A minibinder against a Streptomycetaceae anti-sigma factor antagonist

The surface we are looking at is built from the target's helices and a short connecting loop. It offers leucine and isoleucine side chains, with polar groups and several arginines around them. The target is an anti-sigma factor antagonist from Streptomycetaceae, and a 66-residue minibinder covers this surface mainly with its second and third helices.

Target sequence: MTQISPSHIDPSSRATLTTARIGSVLVLRLAGELDLASGTILDEASATDASMIVFDLSRLDFCDSTGLNILLRLRLDAERRGIPVHVAAAPRQVARLLEITGAAQIFPMHDSVETAMSTLSGEQG

Starting binder: NEKKEKIKELLDEAEKSSSSDEILQIRVSIMVKAVEKEEKDGKFTDEDYDQLEDWAEDLLDEAENN

Modelled complex:
């Protein structure tokens, strides 16, 4: 008999999301630790229209396999709507993790949000 | 490399167990491609293989328990 804890957002969740819109680009800054307690953190963003979504990971301290599932779910939903999803500013440890798991093959990786945004047109303000 | 072969076995089993879960299927696919690229490029350290094995085991566990 498996004892099952609720999969809801826990008050002790260690991840936060800050949303910013720069022109037609939606920037999703994830901070802290992206794990099981973060299961619904991106739900609102997955329904938002944009020309591009950029995950700003500059403040992300931790990402486990559940955290990767959360990122992939948003990508799957966005790409189905024709919205590309990029990753920017991942700290070295997170970037390496995305590389060895192969996630960097499907998330274009950039050093900064500005670099990611330049892929749209090269004219960014 | 015995760790690489172990990882391939774990991914093969996870692929068979994840047929109806889109996210798990994506994770299997990208890890298989990462291993194939490693076979050509040879860039992973022993520590990278340890982490990859751990995640492949997690992936299989998720696939078998869903």
């Amino acid at each position: 008999m498996t004892q099952i804890s609720p999969s809801h957002i826990d008050p002790s969740s260690r991840a936060t999301l800050t949303t910013a819109r720069i022109g037609s680009v939606l920037v999703l800054r994830l901070a802290g630790e992206l794990d099981l307690a973060s299961g619904t953190i991106l739900d609102e963003a997955s329904a938002t229209d944009a020309s591009m979504i950029v995950f700003d990971l500059s403040r992300l301290d931790f990402c486990d396999s559940t955290g990767l599932n959360i990122l992939l779910r948003l990508r799957l939903d966005a790409e189905r709507r024709g919205i590309p999803v990029h990753v920017a500013a991942a700290p070295r440890q997170v970037a390496r993790l995305l590389e060895i798991t192969g996630a960097a093959q499907i998330f274009p990786m950039h050093d900064s949000v500005e670099t990611a945004m330049s892929t749209l047109s090269g004219e960014q303000g | 490399n015995e760790k690489k072969e172990k990882i391939k076995e774990l991914l093969d089993e996870a692929e068979k167990s994840s047929s109806s879960d889109e996210i798990l299927q994506i994770r299997v696919s990208i890890m298989v491609k990462a291993v194939e690229k490693e076979e050509k490029d040879g860039k992973f350290t022993d520590e990278d293989y340890d982490q990859l094995e751990d995640w492949a085991e997690d992936l299989l566990d998720e696939a078998e328990n869903n």

Every structure and binding effect here is computed, not measured. Each design adds mutations to the best one so far, which we call the parent. Among the residues we discuss, those numbered up to 62 are the binder's, and higher numbers are the target's.

Design 1. We begin with I23P+K43R+E62D, and the predicted outcome is a loss of affinity. Binder I23 lies against target N69, L72, R73 and L76, whereas proline reaches only R73 and may also strain the helix. The shorter D62 loses the hydrogen bonds to S65 and N69, while position 43 grazes R96 either way. We cannot divide the blame, and the parent stays.

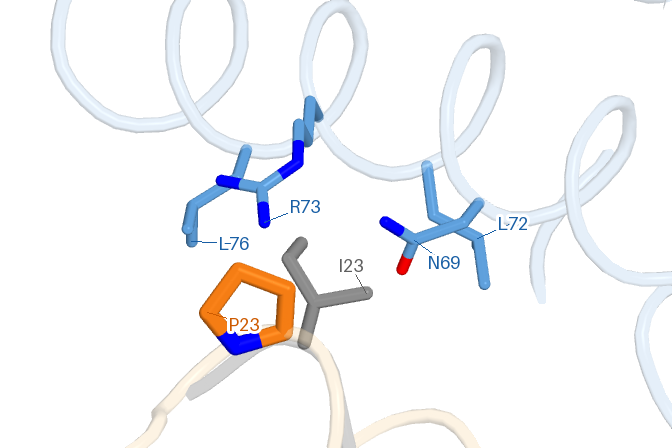
I23P beside target N69, L72, R73 and L76, with the old side chain gray, the new one orange and target residues blue. Here and below, any dashes link polar atoms that lie close in one sampled model; only those that persist from model to model count as bonds in the text.

Design 2. Once E22A is made, the binder is expected to grip the target far more loosely than the parent does. E22, on the second helix, rests on target L76 and forms a salt bridge with R80. Alanine has neither the reach nor the charge, which plausibly explains why no reliable complex emerges.

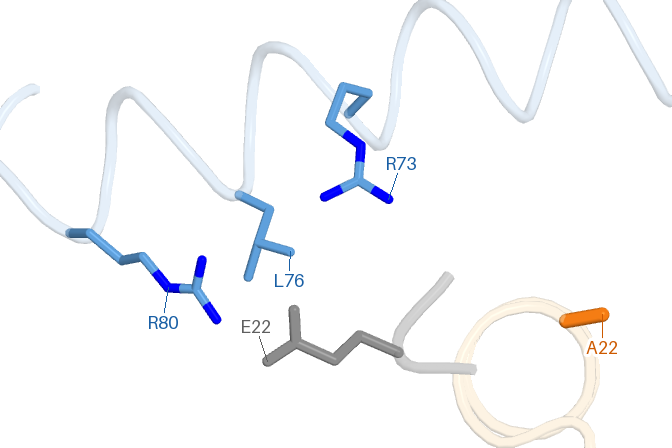
E22A laid onto the parent's pose, with target R73, L76 and R80.

Design 3. Predicted affinity after W55H stands above that of the parent. The third-helix tryptophan spreads across target D64, S65, L68, L97 and T101, while histidine sits against L97, I100 and T101. Binder R27 now gains a hydrogen bond to S65 and packs against L68, so the smaller ring may be making room for the arginine. This becomes the parent.

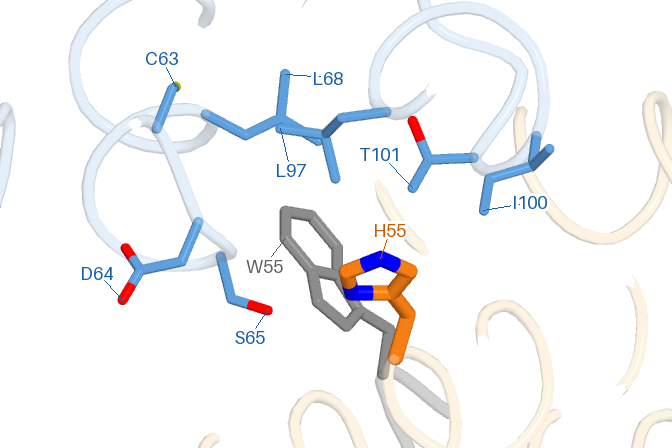
W55H among target C63, D64, S65, L68, L97, I100 and T101.

Design 4. Next is I23E+R27L+I30Q, modelled as a much looser binder than the parent. All three sit on the second helix. E23 keeps target R73 and L76 but lets go of N69 and L72. Leucine cannot make R27's hydrogen bonds to S65 and N69, and Q30 retains only I106 from the patch of G102, A103 and I106. Any of these losses could matter.

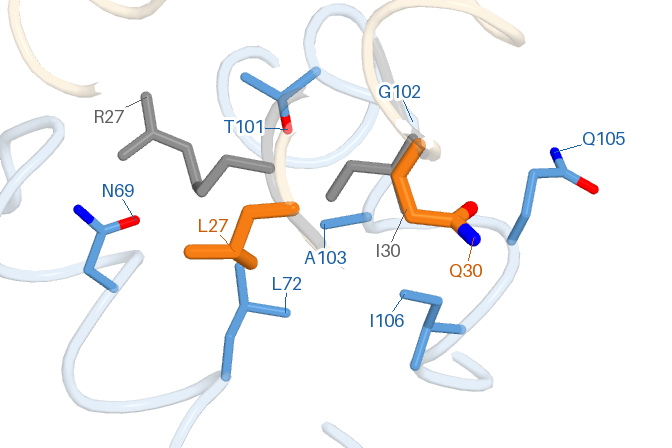
R27L and I30Q with target N69, L72, T101, G102, A103, Q105 and I106.

Design 5. According to the model, A34I+F44W+L52F probably lowers affinity sharply. In the parent, A34 skims the target from E99 to G102, along with Q105. F44, in a binder loop, leans on I100, and L52 just brushes that residue. Each replacement is bulkier, so crowding is a reasonable guess, but there is no dependable pose in which to check it.

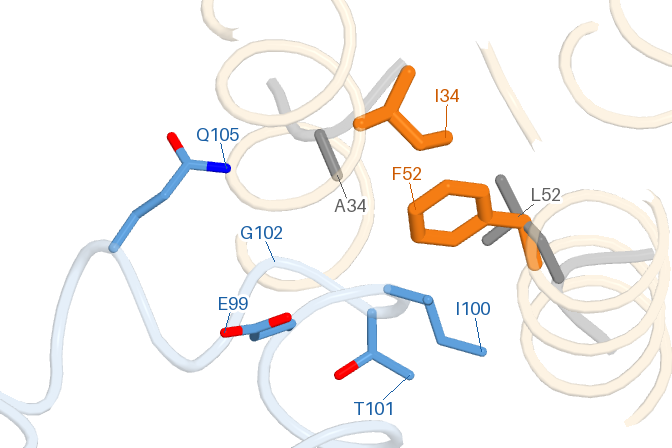
A34I and L52F laid onto the parent's pose, with target E99, I100, T101, G102 and Q105.

Design 6. For D58N, the predicted outcome is a large loss of affinity. D58, on the third helix, only grazes target S65, and the neutral asparagine finds no lasting partner. Elsewhere, binder I26 leaves L72, and R27 loses both L68 and its hydrogen bond to the S65 backbone. The contacts do not tell us why so small a mutation has these effects.

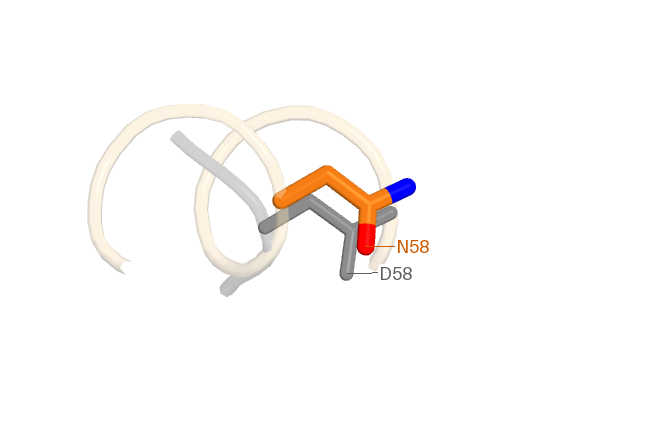
D58N with the parent laid onto the new pose, where no target residue is near enough to draw.

Design 7. With E22D+F44W, the binder is expected to hold the target far more weakly, and no convincing pose appears. Aspartate keeps the charge of E22 but may be too short to reach target R80 while covering L76. Tryptophan may fit poorly where F44 meets I100. F44W has now appeared in two heavy losses, though never alone.

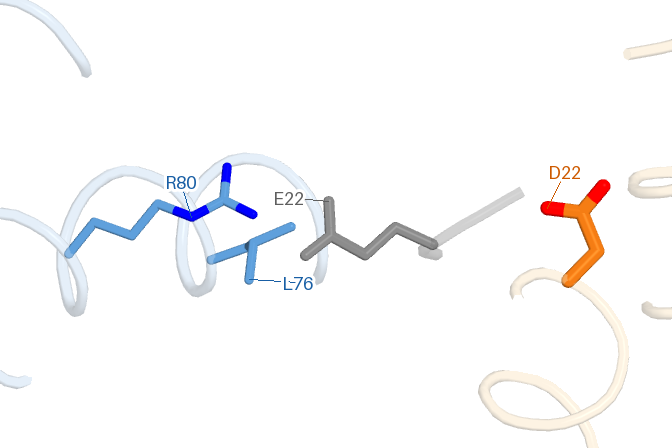
E22D laid onto the parent's pose, with target L76 and R80.

Design 8. Computed affinity after I30N is about level with the parent's. Asparagine keeps target G102, gives up A103 and I106, and makes a backbone hydrogen bond with Q105. Meanwhile, binder R27 loses L68 and its bonds to S65 but packs against N69, and L52 settles on I100. Position 30 apparently tolerates a small polar residue. With no gain, we keep the parent.

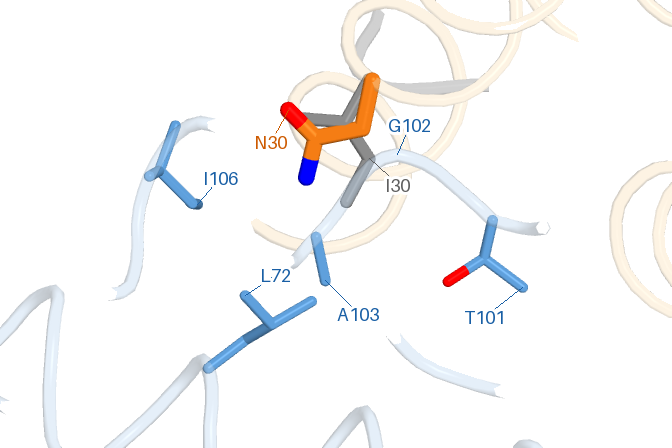
I30N with target L72, T101, G102, A103 and I106.

Design 9. Now we evaluate S19V+I23F+Q51A, which is predicted to be a looser binder than the parent. Loop position 19 stays clear of the target, and position 51 barely reaches I100 before or after. F23 touches the same target residues as isoleucine, but its binder neighbours suffer: E22 comes off L76 and I26 off L72. The ring may be displacing them, and new contacts from R27, I30 and H55 evidently do not compensate.

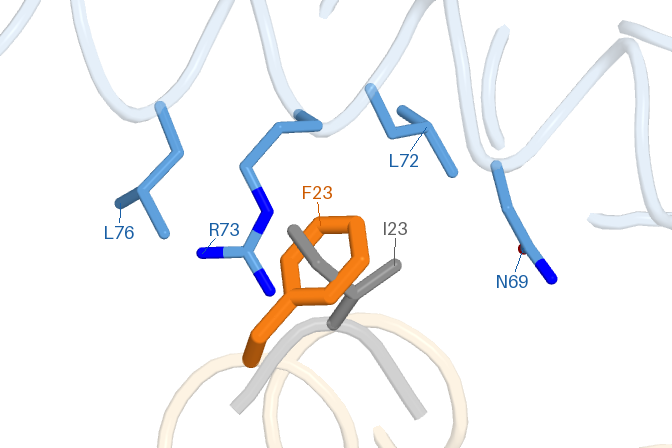
I23F against target N69, L72, R73 and L76.

Design 10. In the model, R27L+I30L probably weakens binding greatly, and it leaves no trustworthy pose. R27 does two jobs: its carbon chain packs by target L68 and L72, and it hydrogen-bonds to S65 and N69. Leucine offers a hydrophobic surface without the polar tip. L30 also changes the shape presented to G102, A103 and I106, so the effects are entangled.

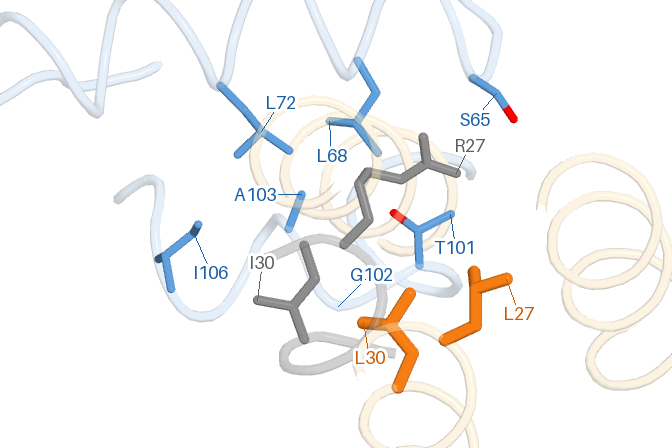
R27L and I30L laid onto the parent's pose, with target S65, L68, L72, T101, G102, A103 and I106.

Design 11. For M31S, we get a large predicted loss of affinity and no credible complex. M31, on the second helix, packs against target T101, and their backbones share a hydrogen bond. Serine could in principle keep that bond, so the likelier cause is the missing methionine side chain, which may help hold the backbones in position.

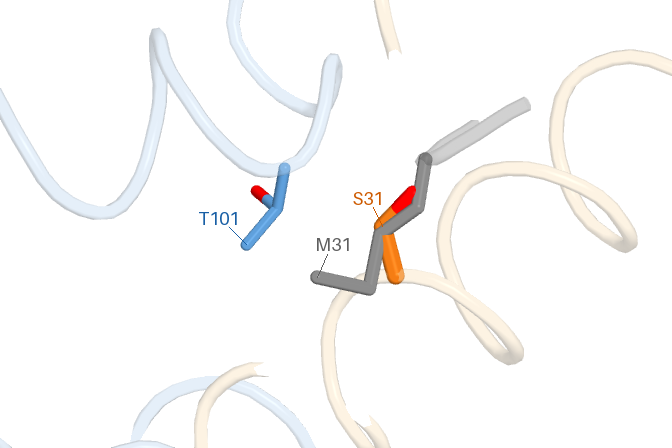
M31S beside target T101.

Design 12. Once M31D+A34Y+L52V is made, the modelled grip is far looser than the parent's. Aspartate puts a short, charged group where methionine covers target T101. Tyrosine adds a large ring where alanine skims E99 to G102, and valine shortens the side chain near I100. No pose is reliable, so these remain possible explanations.

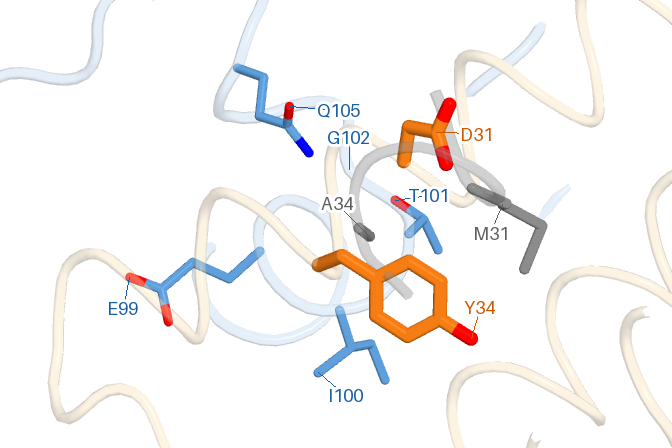
A34Y and M31D laid onto the parent's pose, with target E99, I100, T101, G102 and Q105.

Design 13. Predicted affinity after R27Y falls far below that of the parent, and the binder finds no well-defined placement. Here position 27 is tested alone. Tyrosine can hydrogen-bond, but its rigid ring probably cannot follow arginine's path past target L68 and L72 to S65 and N69.

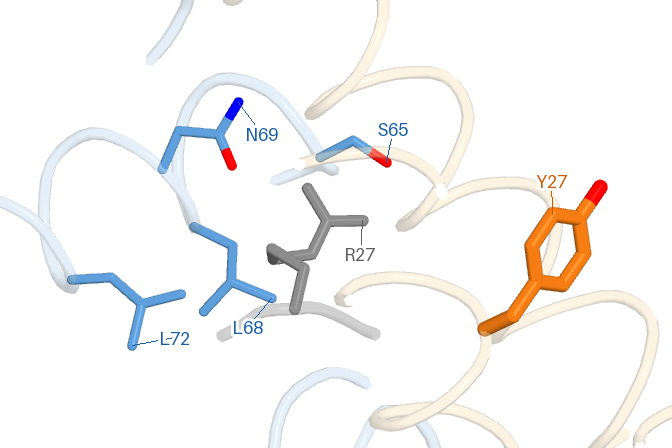
R27Y laid onto the parent's pose, with target S65, L68, N69 and L72.

Design 14. We turn to I26L+R27L, computed to be a much weaker binder, with an uncertain pose. Binder I26 rests on target L72 and L76, and leucine keeps its hydrophobic character while moving the branch point. R27L again removes the polar tip. Every design lacking this arginine has fared badly, so we cannot charge the loss to I26L.

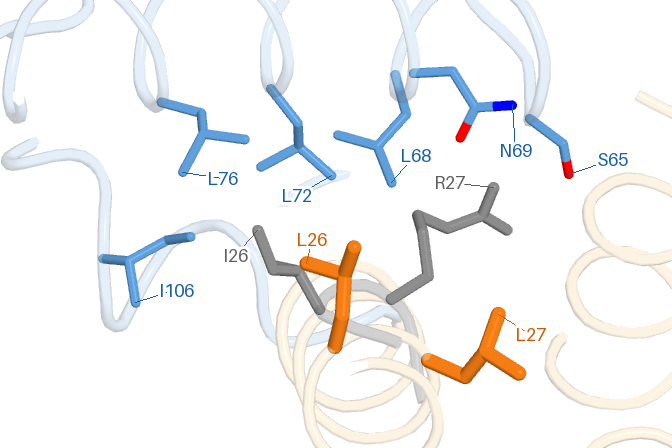
R27L and I26L laid onto the parent's pose, with target S65, L68, N69, L72, L76 and I106.

Design 15. By the model's account, E38H+D58N probably boosts affinity. N58 now hydrogen-bonds to target S65, which aspartate only grazes, while R27 withdraws from that serine and L52 packs against I100. Position 38 has no lasting target contact in either form. Recall that D58N alone is a large predicted loss on this same parent. E38H therefore matters in this pairing, though the contacts do not show how. Both mutations pass into the new parent.

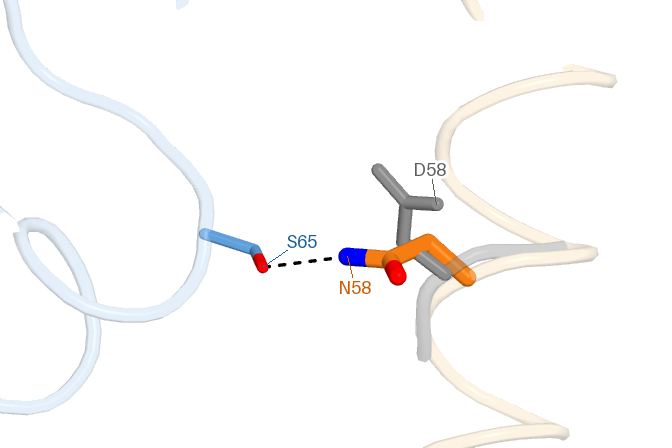
D58N beside target S65.

Design 16. For I23V+I30V+M31E, the predicted outcome is a large loss of affinity. V23 loses the target surface of N69, L72, R73 and L76, and V30 loses G102, A103, Q105 and I106. E31 still touches T101, but without the backbone hydrogen bond. The binder adopts a different pose, so these losses may reflect the overall shift as much as the shorter valines or the added charge.

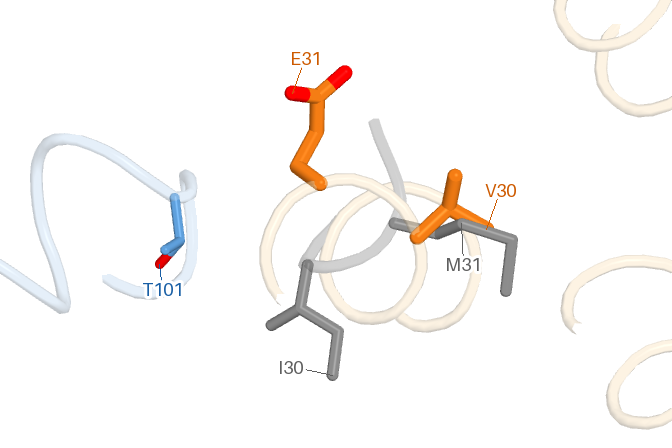
I30V and M31E with the parent laid onto the new pose, showing target T101.

Design 17. With I30N+E47A+Q51A, the binder is expected to grip the target more tightly than the parent does. N30 keeps target G102 and the backbone hydrogen bond with Q105, while releasing A103 and I106. On the third helix, A47 comes lightly against R96, and A51 grazes R96 and I100 just as glutamine does. Alanine may steady that helix, but the contacts do not explain the gain, and no single mutation can take the credit. We keep all three.

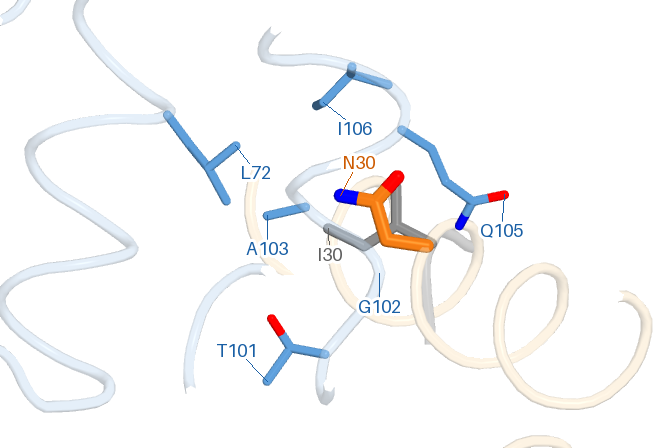
I30N with target L72, T101, G102, A103, Q105 and I106.

That gives us the best design overall, I30N+E38H+E47A+Q51A+W55H+D58N. It has a confidently modelled interface and is predicted to bind far better than the starting binder.

Final binder: NEKKEKIKELLDEAEKSSSSDEILQIRVSNMVKAVEKHEKDGKFTDADYDALEDHAENLLDEAENN

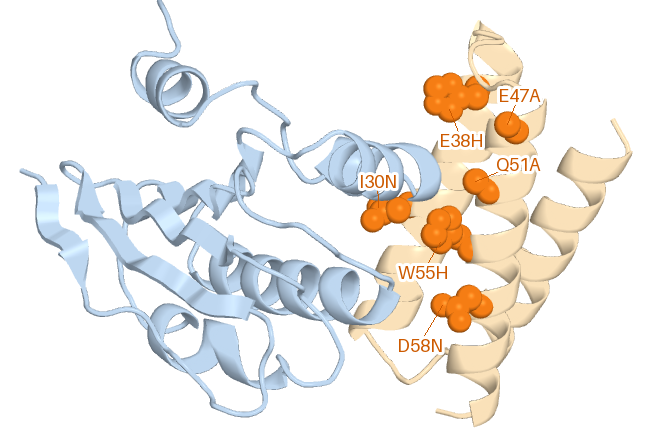
The final complex, with the target pale blue, the binder pale orange and the side chains that differ from the start as orange spheres.

So what does this target want? On the binder's second helix, the predictions favor glutamate at 22 for target L76 and R80, isoleucines at 23 and 26 around L72, arginine at 27 to cross L68 and L72 and bond to N69, and methionine at 31 against T101. Single mutations support 22, 27 and 31 most directly. Position 30 accepts isoleucine or asparagine beside G102.

Across the rest of the binder, the favored design puts hydrophobic F44 and L52 against target I100, acidic D48 opposite R96, and the hydrogen-bonding N58 and E62 at S65. Histidine is preferred to tryptophan at 55, beside T101, and N58 is favored only in the company of H38.

The predictions argue against trimming 22 or 31 and against replacing R27. More tentatively, since these mutations come only in combinations, they discourage changing I23, shortening E62, or adding bulk at 34, 44 and 52, where the binder approaches target I100.